User: The target is a BrnT family toxin: MKIECNPAKDKINQKKHGISLAAAAGMDWSRATIIQDERYDYGEDRYWVVDYIDNGKRLYILACTMQGQIIRAISLRKANKREVKRYGKQD

The starting antibody Fv, numbered sequentially along each chain, is: VH: QVQLQESGGDLVKPGGSLRLSCAASGFELKFAEMNWVRQAPGKGLEWLSSINTNGRTINYADSVKGRFTISRDNAKNSLYLQMNSLRAEDTAVYYCARDYQTYLDTYALKYWGQGTLVTVSS VL: QSALTQPPSASGSPGQSVTISCTGTSSDVENLEDASWYQQHPGKAPKLMIYEVSKRPSGVPDRFSGSKSGNTASLTVSGLQAEDEADYFCSSVGSNNALVFGGGTKLTVL

Predicted starting complex, target first:
């Protein structure tokens, strides 16, 4: 899988969420939870990817599109409390 | 057009086993969280089990834990429920259902099959 | 016995409004922030009418509305029509990420 980031969207994401879209490469794509996003008719298929980054302690949510083996990152943010309860590791 | 079709409902004796299937079309199952729900004749809905998109997170209702096993085969676009040690109270219509994925913390079932009848009787 | 309590029946005349309640009765159902409502006609699968307390899926008429106060969720059906005669179930997530359904309310349109 190859991650593509629009530079303008990356700057917005860093300003809004304090993290670069490129950090999504640190997710474990072999185990990440990938869920289809049905909020709107986007005219394209959109997904959430839920995982930790670089064996870190914080769960992240990546919004993206997928076309073949290319992932186009849209936004990357920390998971909220309810999302952590549902998708976080329970050790 | 999202569609779910259950199959495998049958008449079975107490203590027996049965395997239900749910064929999905109109979406890729590997991107959907799936559930089994049953309804005894003339009774309400009872959630039984859920399975996340990659099969790593599975939950069961206490009433079926240890007897029922949910599984998925994403390559075949199919969901399964293996039912063992069946009892008369397991008599119900069994539905497969897909979560409505509008928010990651939504617990709502938007898409349902038409159900398959399981009867447990001597 | 369900952790979500609904009245077993409700009724109204065409054009009127009816409200069906759903009350959390145990600590297993926290605060109903995820409350959903399903309509079921005889012999049919349930249909999602309301999710996240008050949101409607596409295709559900706006005469169906949802709300909550404390640990009680409510479904209101305004402008009652004959086809609204059905069973209605609330649901909410419990502890351990298990989904819980209420016992159901049979709505009769007089």
């Amino acid at each position: 899988m190859k991650i593509e980031c629009n530079p303008a969207k990356d700057k917005i994401n860093q300003k809004k969420h304090g993290i670069s879209l490129a950090a999504a490469a640190g997710m474990d794509w072999s185990r990440a939870t990938i869920i289809q996003d049905e909020r709107y008719d986007y005219g394209e298929d959109r997904y959430w990817v839920v995982d930790y980054i670089d064996n870190g302690k914080r769960l992240y949510i990546l919004a993206c599109t997928m076309q073949g083996q290319i992932i186009r990152a849209i936004s990357l943010r920390k998971a909220n409390k309810r999302e952590v309860k549902r998708y976080g590791k329970q050790d | 057009q999202v569609q779910l079709q259950e199959s495998g409902g049958d008449l079975v004796k107490p203590g027996g086993s049965l395997r239900l299937s749910c064929a999905a079309s109109g979406f890729e199952l590997k991107f959907a969280e799936m559930n089994w729900v049953r309804q005894a004749p003339g009774k309400g809905l009872e959630w039984l089990s859920s399975i996340n998109t990659n099969g790593r997170t599975i939950n069961y209702a206490d009433s079926v834990k240890g007897r029922f096993t949910i599984s998925r085969d994403n390559a075949k676009n199919s969901l399964y429920l293996q039912m063992n040690s069946l009892r008369a109270e397991d008599t119900a219509v069994y539905y497969c259902a897909r979560d409505y994925q509008t928010y990651l913390d939504t617990y709502a079932l938007k898409y349902w099959g038409q159900g398959t009848l399981v009867t447990v009787s001597s | 016995q369900s952790a979500l309590t609904q009245p077993p029946s409700a009724s109204g005349s065409p054009g009127q409004s009816v409200t069906i309640s759903c009350t959390g009765t145990s600590s297993d159902v926290e605060n109903l922030e995820d409350a959903s409502w399903y309509q079921q006609h005889p012999g049919k699968a349930p249909k999602l009418m309301i999710y996240e307390v008050s949101k409607r899926p596409s295709g559900v008429p706006d005469r169906f509305s949802g709300s909550k106060s404390g640990n009680t969720a409510s479904l209101t059906v305004s402008g009652l029509q004959a086809e609204d005669e059905a069973d209605y179930f609330c649901s909410s997530v419990g502890s351990n990420n298990a989904l819980v359904f209420g016992g159901g309310t049979k709505l009769t349109v007089l």

Reply: All structures here are modeled, and every effect on binding is predicted rather than measured.

User: Would glutamate in place of heavy Tyr107 hurt how this binder sticks to the target?

Reply: Yes, it's predicted to hurt badly. In the starting design, our template, the tyrosine rests against target Arg86. The glutamate variant cannot be placed reliably on the target, so it offers no contacts to interpret, but an opposite charge seems a poor substitute for the ring.

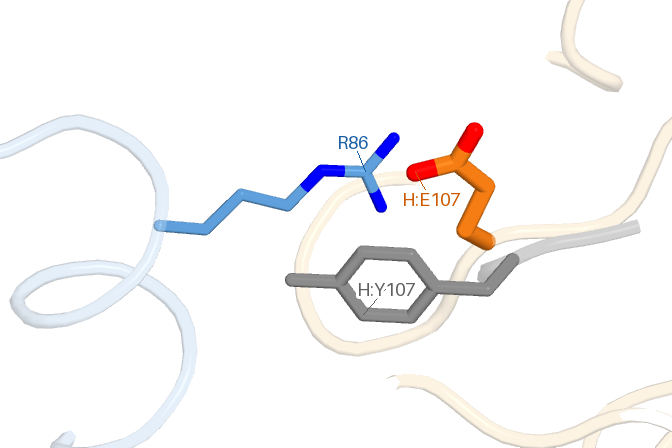
Glutamate in place of heavy Tyr107 near target Arg86, with the old side chain gray, the new one orange and the target blue. Here and below, any dashes link polar atoms that lie close in one sampled model; some don't hold up in repeat predictions, and the text doesn't count them.

User: True or false: with serine in place of heavy Tyr107, the binder no longer binds as well as the template.

Reply: True, it's predicted to bind less well. Serine only grazes target Arg86, probably being too short to cover it. Heavy Leu104 also loses contact with target Val50, and heavy Asp105 comes near the like charge of target Glu83.

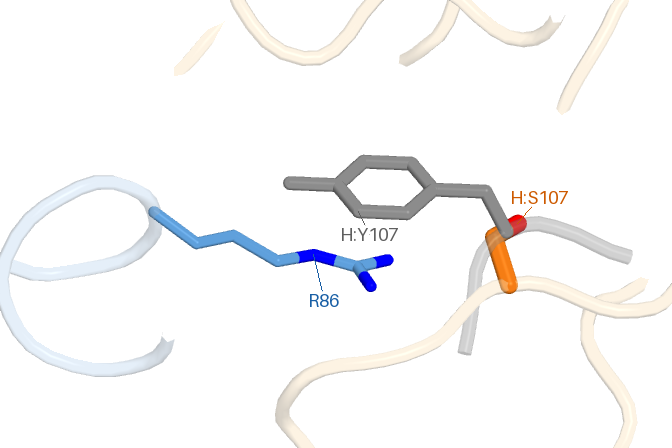
Serine in place of heavy Tyr107, with target Arg86.

User: Does tyrosine in place of heavy Asn52 weaken or strengthen binding?

Reply: Neither; predicted binding is steady. Asparagine hardly reaches target Thr33, whereas tyrosine lies against target Arg86 and Tyr87 and hydrogen-bonds to the Arg86 backbone. However, heavy Glu33 loses its own interactions with both residues. Gains and losses may cancel, and the template keeps asparagine.

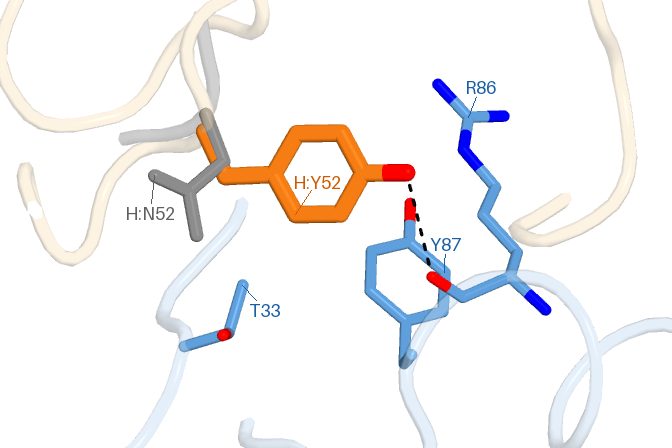
Tyrosine in place of heavy Asn52, with target Thr33, Arg86 and Tyr87.

User: Does leucine in place of heavy Lys30 improve complementarity at the interface?

Reply: No, predicted binding worsens. Either side chain only brushes target Ile34. Heavy Thr53 loses its packing against target Ile35, but the contacts don't clearly explain the decline.

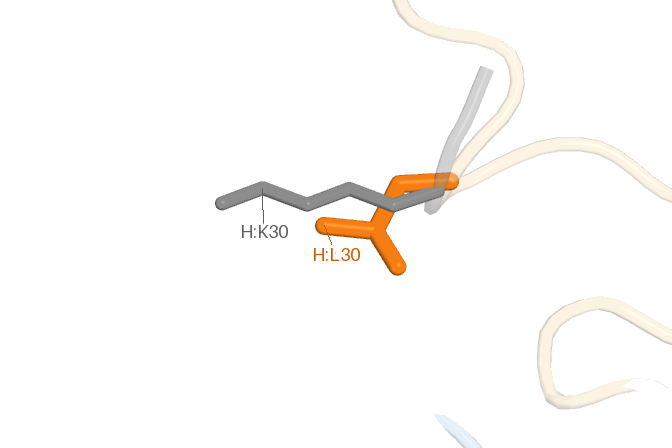
Leucine in place of heavy Lys30, with no target residue close enough to draw.

User: Would phenylalanine in place of heavy Asp99 hurt the binder's hold on the target?

Reply: No, it's actually predicted to help. This CDR-H3 position gives up a salt bridge with target Arg86 for glancing contact with target Glu38 and Arg86, so the contacts don't account for the gain. Possibly the aspartate pays more for shedding water than its salt bridge returns. This variant becomes the template.

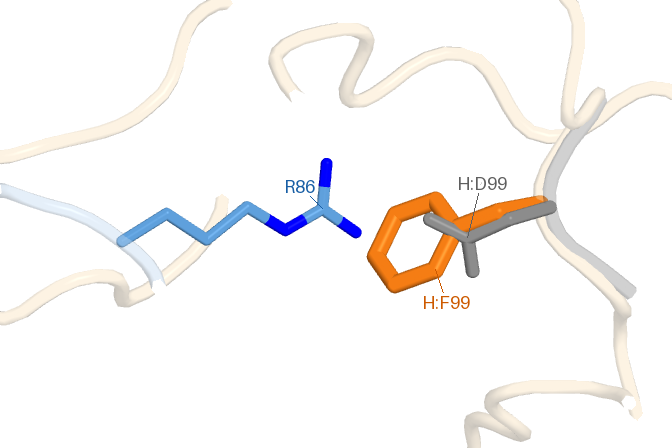
Phenylalanine in place of heavy Asp99, with target Arg86.

User: True or false: with tyrosine in place of heavy Phe99, binding falls short of the template's.

Reply: False; it's predicted to bind better now. Tyrosine settles against target Arg86, which phenylalanine only skims. An aromatic face suits arginine's flat, charged end, and the hydroxyl may help seat the ring in polar surroundings. The tyrosine is carried forward.

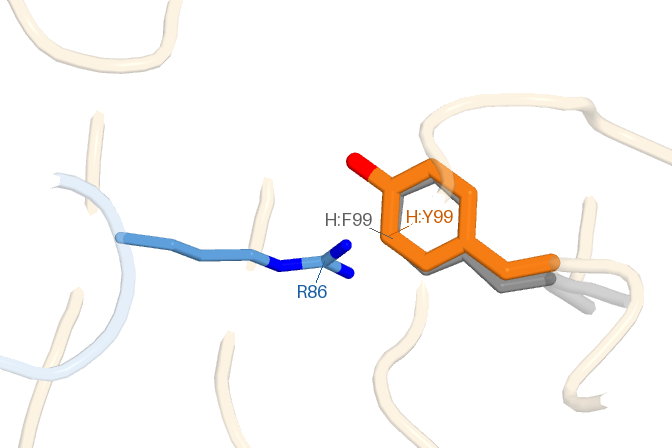
Tyrosine in place of heavy Phe99, with target Arg86.

User: Do tyrosine in place of heavy Glu33 and lysine in place of heavy Tyr111 together weaken or strengthen binding?

Reply: They weaken predicted binding sharply. Heavy Tyr33 still meets target Tyr87 but cannot keep the salt bridge to target Arg86. Heavy Lys111 loses the tyrosine's hydrogen bond and packing with target Glu38. A hydrogen bond from the heavy Gln101 backbone to that glutamate also goes, as does light Glu52's salt bridge with target Arg82. These polar losses probably add up, though neither mutation can be blamed alone.

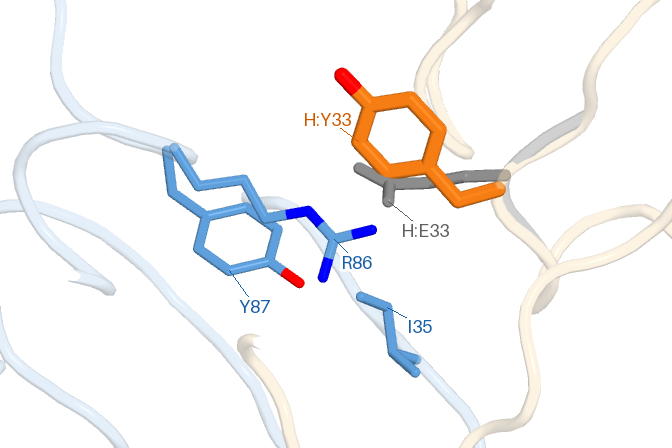
Tyrosine in place of heavy Glu33, with target Ile35, Arg86 and Tyr87.

User: Do tyrosine in place of heavy Phe31 and tryptophan in place of heavy Leu104 improve complementarity?

Reply: No, modeled binding worsens. Heavy Tyr31 keeps the phenylalanine's contacts and adds target Met66. Heavy Leu104 nestles among target Ile35, Trp48, Val50, Ile61, Glu83 and Tyr87, its backbone hydrogen-bonded to target Arg86 and Tyr87. Tryptophan loses all of this and merely grazes target Arg39 and Asn80. It may be too bulky for the pocket, although the pair doesn't isolate its effect.

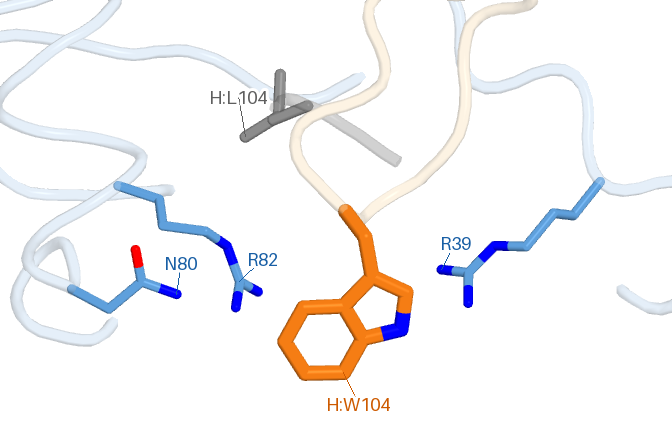
Tryptophan in place of heavy Leu104, with the old binder laid onto the new pose and target Arg39, Asn80 and Arg82 drawn.

User: Would leucine in place of light Gly94 hurt how the binder sticks?

Reply: No, the prediction shows no real effect. Both residues make only marginal contact with target Lys85, so the added bulk in CDR-L3 appears to find nothing to grip. Glycine stays.

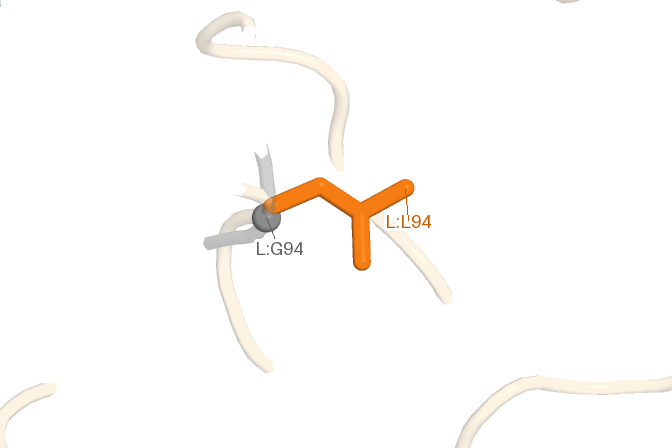
Leucine in place of light Gly94, with no target residue close enough to draw.

User: True or false: with aspartate in place of heavy Tyr107, the binder binds less well than the template.

Reply: True, and the predicted loss is large. Packing against target Arg86 nearly vanishes, and heavy Asp105's backbone hydrogen bond shifts from target Arg82 to Arg86. Alongside the serine and glutamate variants, this suggests that the ring matters and an acid is especially unwelcome.

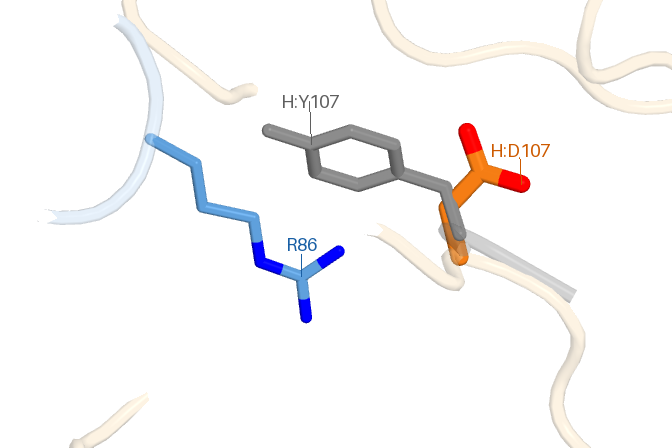
Aspartate in place of heavy Tyr107, with target Arg86.

User: Does phenylalanine in place of heavy Tyr100 weaken or strengthen binding?

Reply: Neither; computed binding holds steady. Both rings lean on target Glu38, so the hydroxyl looks dispensable. The template keeps tyrosine.

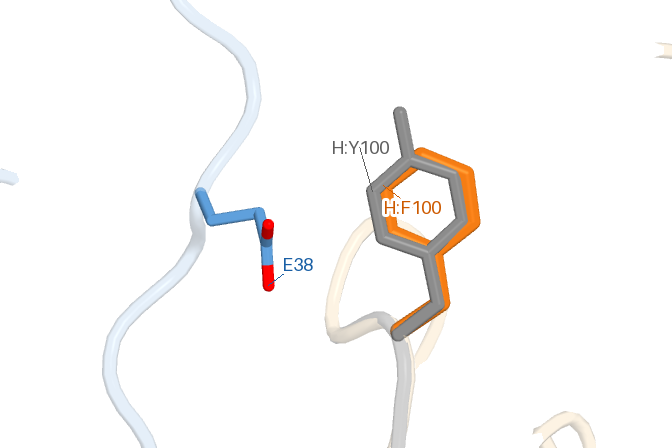
Phenylalanine in place of heavy Tyr100, with target Glu38.

User: Does tryptophan in place of heavy Phe31 improve the fit at the interface?

Reply: No, predicted binding is essentially unchanged. Either ring in this CDR-H1 position lies against target Ile34, Gln36 and Tyr47, and the backbone hydrogen bond with target Gln36 persists. The larger ring seems to fit without adding anything, and it isn't adopted.

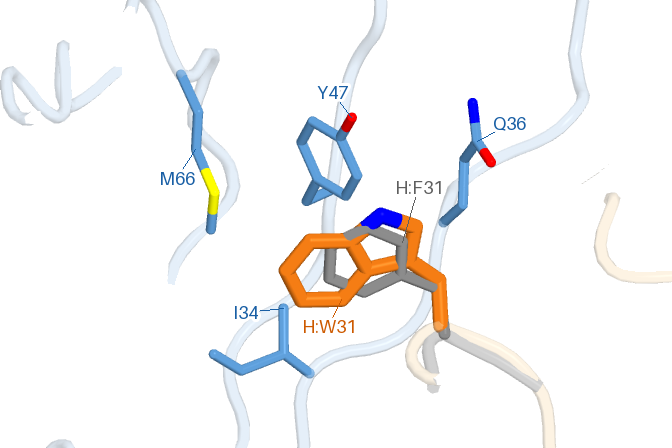
Tryptophan in place of heavy Phe31, with target Ile34, Gln36, Tyr47 and Met66.

User: Would tyrosine in place of heavy Arg56 hurt binding?

Reply: No, little effect is expected. Tyrosine sits against target Arg31 just as the arginine does, suggesting that charge matters little at this CDR-H2 position. The template is unchanged.

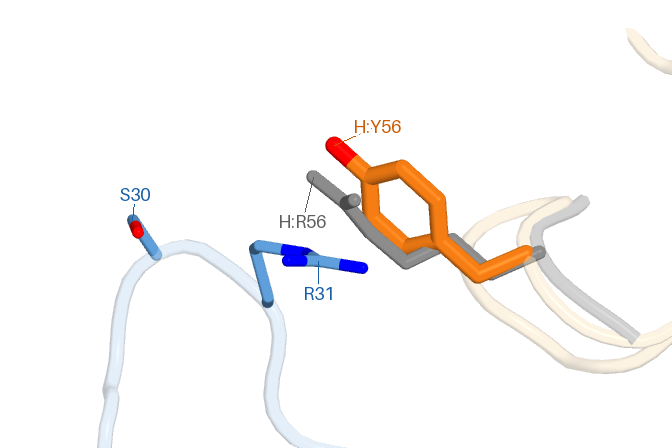
Tyrosine in place of heavy Arg56, with target Ser30 and Arg31.

User: True or false: with phenylalanine in place of heavy Leu104, binding no longer matches the template's.

Reply: True, it's predicted to bind far less well. Of the leucine's pocket contacts, only target Glu83 remains, and the backbone hydrogen bonds to target Arg86 and Tyr87 disappear. Heavy Tyr111 also loses packing with target Glu38, and light Glu52 its salt bridge with target Arg82. As a single mutation, this suggests that the pocket selects for shape as well as hydrophobicity, preferring branched leucine to a rigid ring.

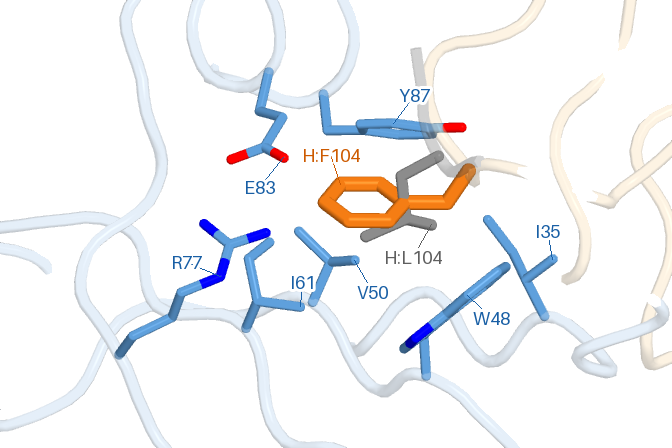
Phenylalanine in place of heavy Leu104, with target Ile35, Trp48, Val50, Ile61, Arg77, Glu83 and Tyr87.

User: Does histidine in place of light Asn97 weaken or strengthen binding?

Reply: Neither; it's predicted to stay about level. A hydrogen bond to the backbone of target Lys85 gives way to packing against target Arg86, while heavy Arg56 slips off target Arg31. The trade looks even, and asparagine stays.

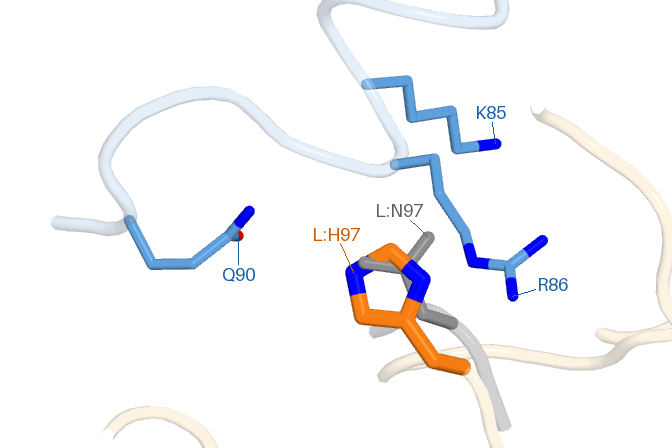
Histidine in place of light Asn97, with target Lys85, Arg86 and Gln90.

User: Do methionine in place of heavy Tyr99 and arginine in place of heavy Leu104 improve complementarity?

Reply: No, predicted binding worsens greatly. The variant removes both a ring against target Arg86 and the leucine in the pocket, and its placement is too uncertain to reveal new contacts. Burying arginine in a mostly hydrophobic pocket is plausibly costly, but the two effects cannot be separated.

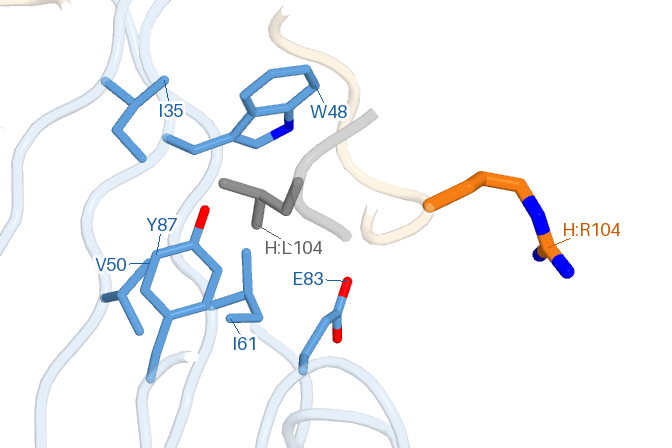
Arginine in place of heavy Leu104, with the variant laid onto the template's pose among target Ile35, Trp48, Val50, Ile61, Glu83 and Tyr87.

User: Would serine in place of heavy Tyr103, together with threonine in place of heavy Asp105, hurt how the binder sticks?

Reply: No, the pair is expected to help, and it joins the template. Serine, like tyrosine, only brushes target Trp48. Threonine gives up the aspartate's salt bridge with target Arg82 but keeps the packing and backbone hydrogen bond, and adds contact with target Glu83. Removing a negative charge beside that glutamate may help, though neither mutation can take sole credit. The gain comes despite other losses: heavy Thr102's packing with target Arg39, heavy Leu104's hydrogen bond to target Tyr87, and light Glu52's salt bridge with target Arg82.

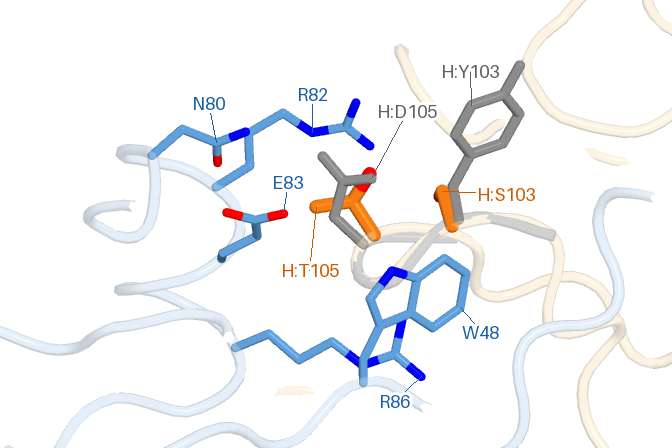
Threonine in place of heavy Asp105 and serine in place of heavy Tyr103, with target Trp48, Asn80, Arg82, Glu83 and Arg86.

User: True or false: with asparagine in place of heavy Ser103 and aspartate in place of heavy Thr106, the binder binds less well than the template.

Reply: False; it's predicted to bind about as well. Asparagine stays at the fringe of target Trp48, and aspartate preserves the hydrogen bond to target Arg86, probably because the binder's backbone makes it. Elsewhere, heavy Thr102 regains target Arg39 and light Gly94 hydrogen-bonds to target Lys85, while heavy Leu104 loses target Val50. Neither mutation is kept.

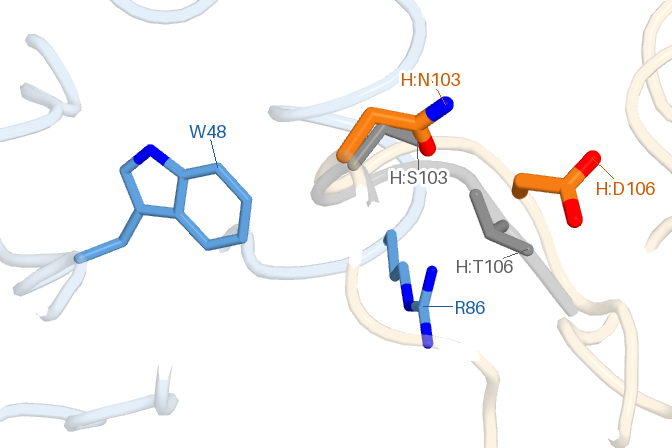
Aspartate in place of heavy Thr106 and asparagine in place of heavy Ser103, with target Trp48 and Arg86.

User: Which design is best overall?

Reply: The one with tyrosine in place of heavy Asp99, serine in place of heavy Tyr103 and threonine in place of heavy Asp105. It is predicted to bind far better than the starting design, and its interface is modeled with confidence.

Its sequence is: VH: QVQLQESGGDLVKPGGSLRLSCAASGFELKFAEMNWVRQAPGKGLEWLSSINTNGRTINYADSVKGRFTISRDNAKNSLYLQMNSLRAEDTAVYYCARYYQTSLTTYALKYWGQGTLVTVSS VL: QSALTQPPSASGSPGQSVTISCTGTSSDVENLEDASWYQQHPGKAPKLMIYEVSKRPSGVPDRFSGSKSGNTASLTVSGLQAEDEADYFCSSVGSNNALVFGGGTKLTVL

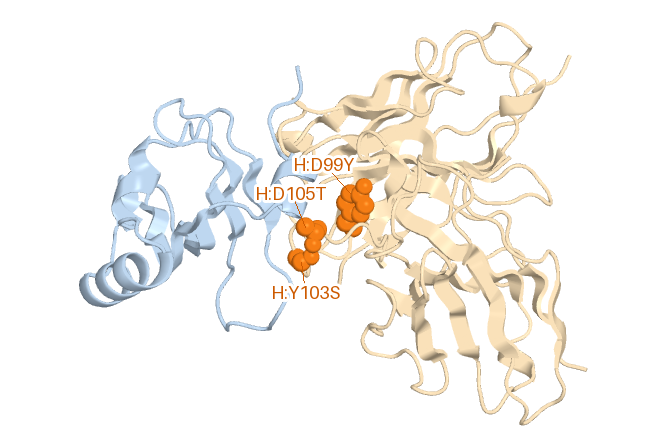
The whole final complex, with the target pale blue, the binder pale orange and side chains that differ from the start as orange spheres.

User: What does this target want from a binder?

Reply: The predictions favor an interface led by CDR-H3, with heavy Leu104 filling the pocket around target Ile35, Trp48, Val50 and Ile61. Near target Arg86 they favor tyrosines at heavy 107 and 99, although the latter's packing is not evident in the final model. Heavy Ser103 and Thr105 are favored as a pair, even at the cost of salt bridges.

Around this core, the favored design keeps heavy Glu33 paired with target Arg86, and heavy Arg98, Gln101 and Tyr111 making polar contacts with target Glu38. Phenylalanine or tryptophan serves at heavy 31, and tyrosine or phenylalanine at heavy 100. The mutations at heavy 52 and 56 and light 94 and 97 change little.

The predictions argue against bulky rings, and probably charge, at heavy 104, against serine or acids at heavy 107, against leucine at heavy 30, and against combining heavy Tyr33 with heavy Lys111. A nearby target arginine is not reason enough to add an acid: at both heavy 99 and 107, they favor an aromatic ring.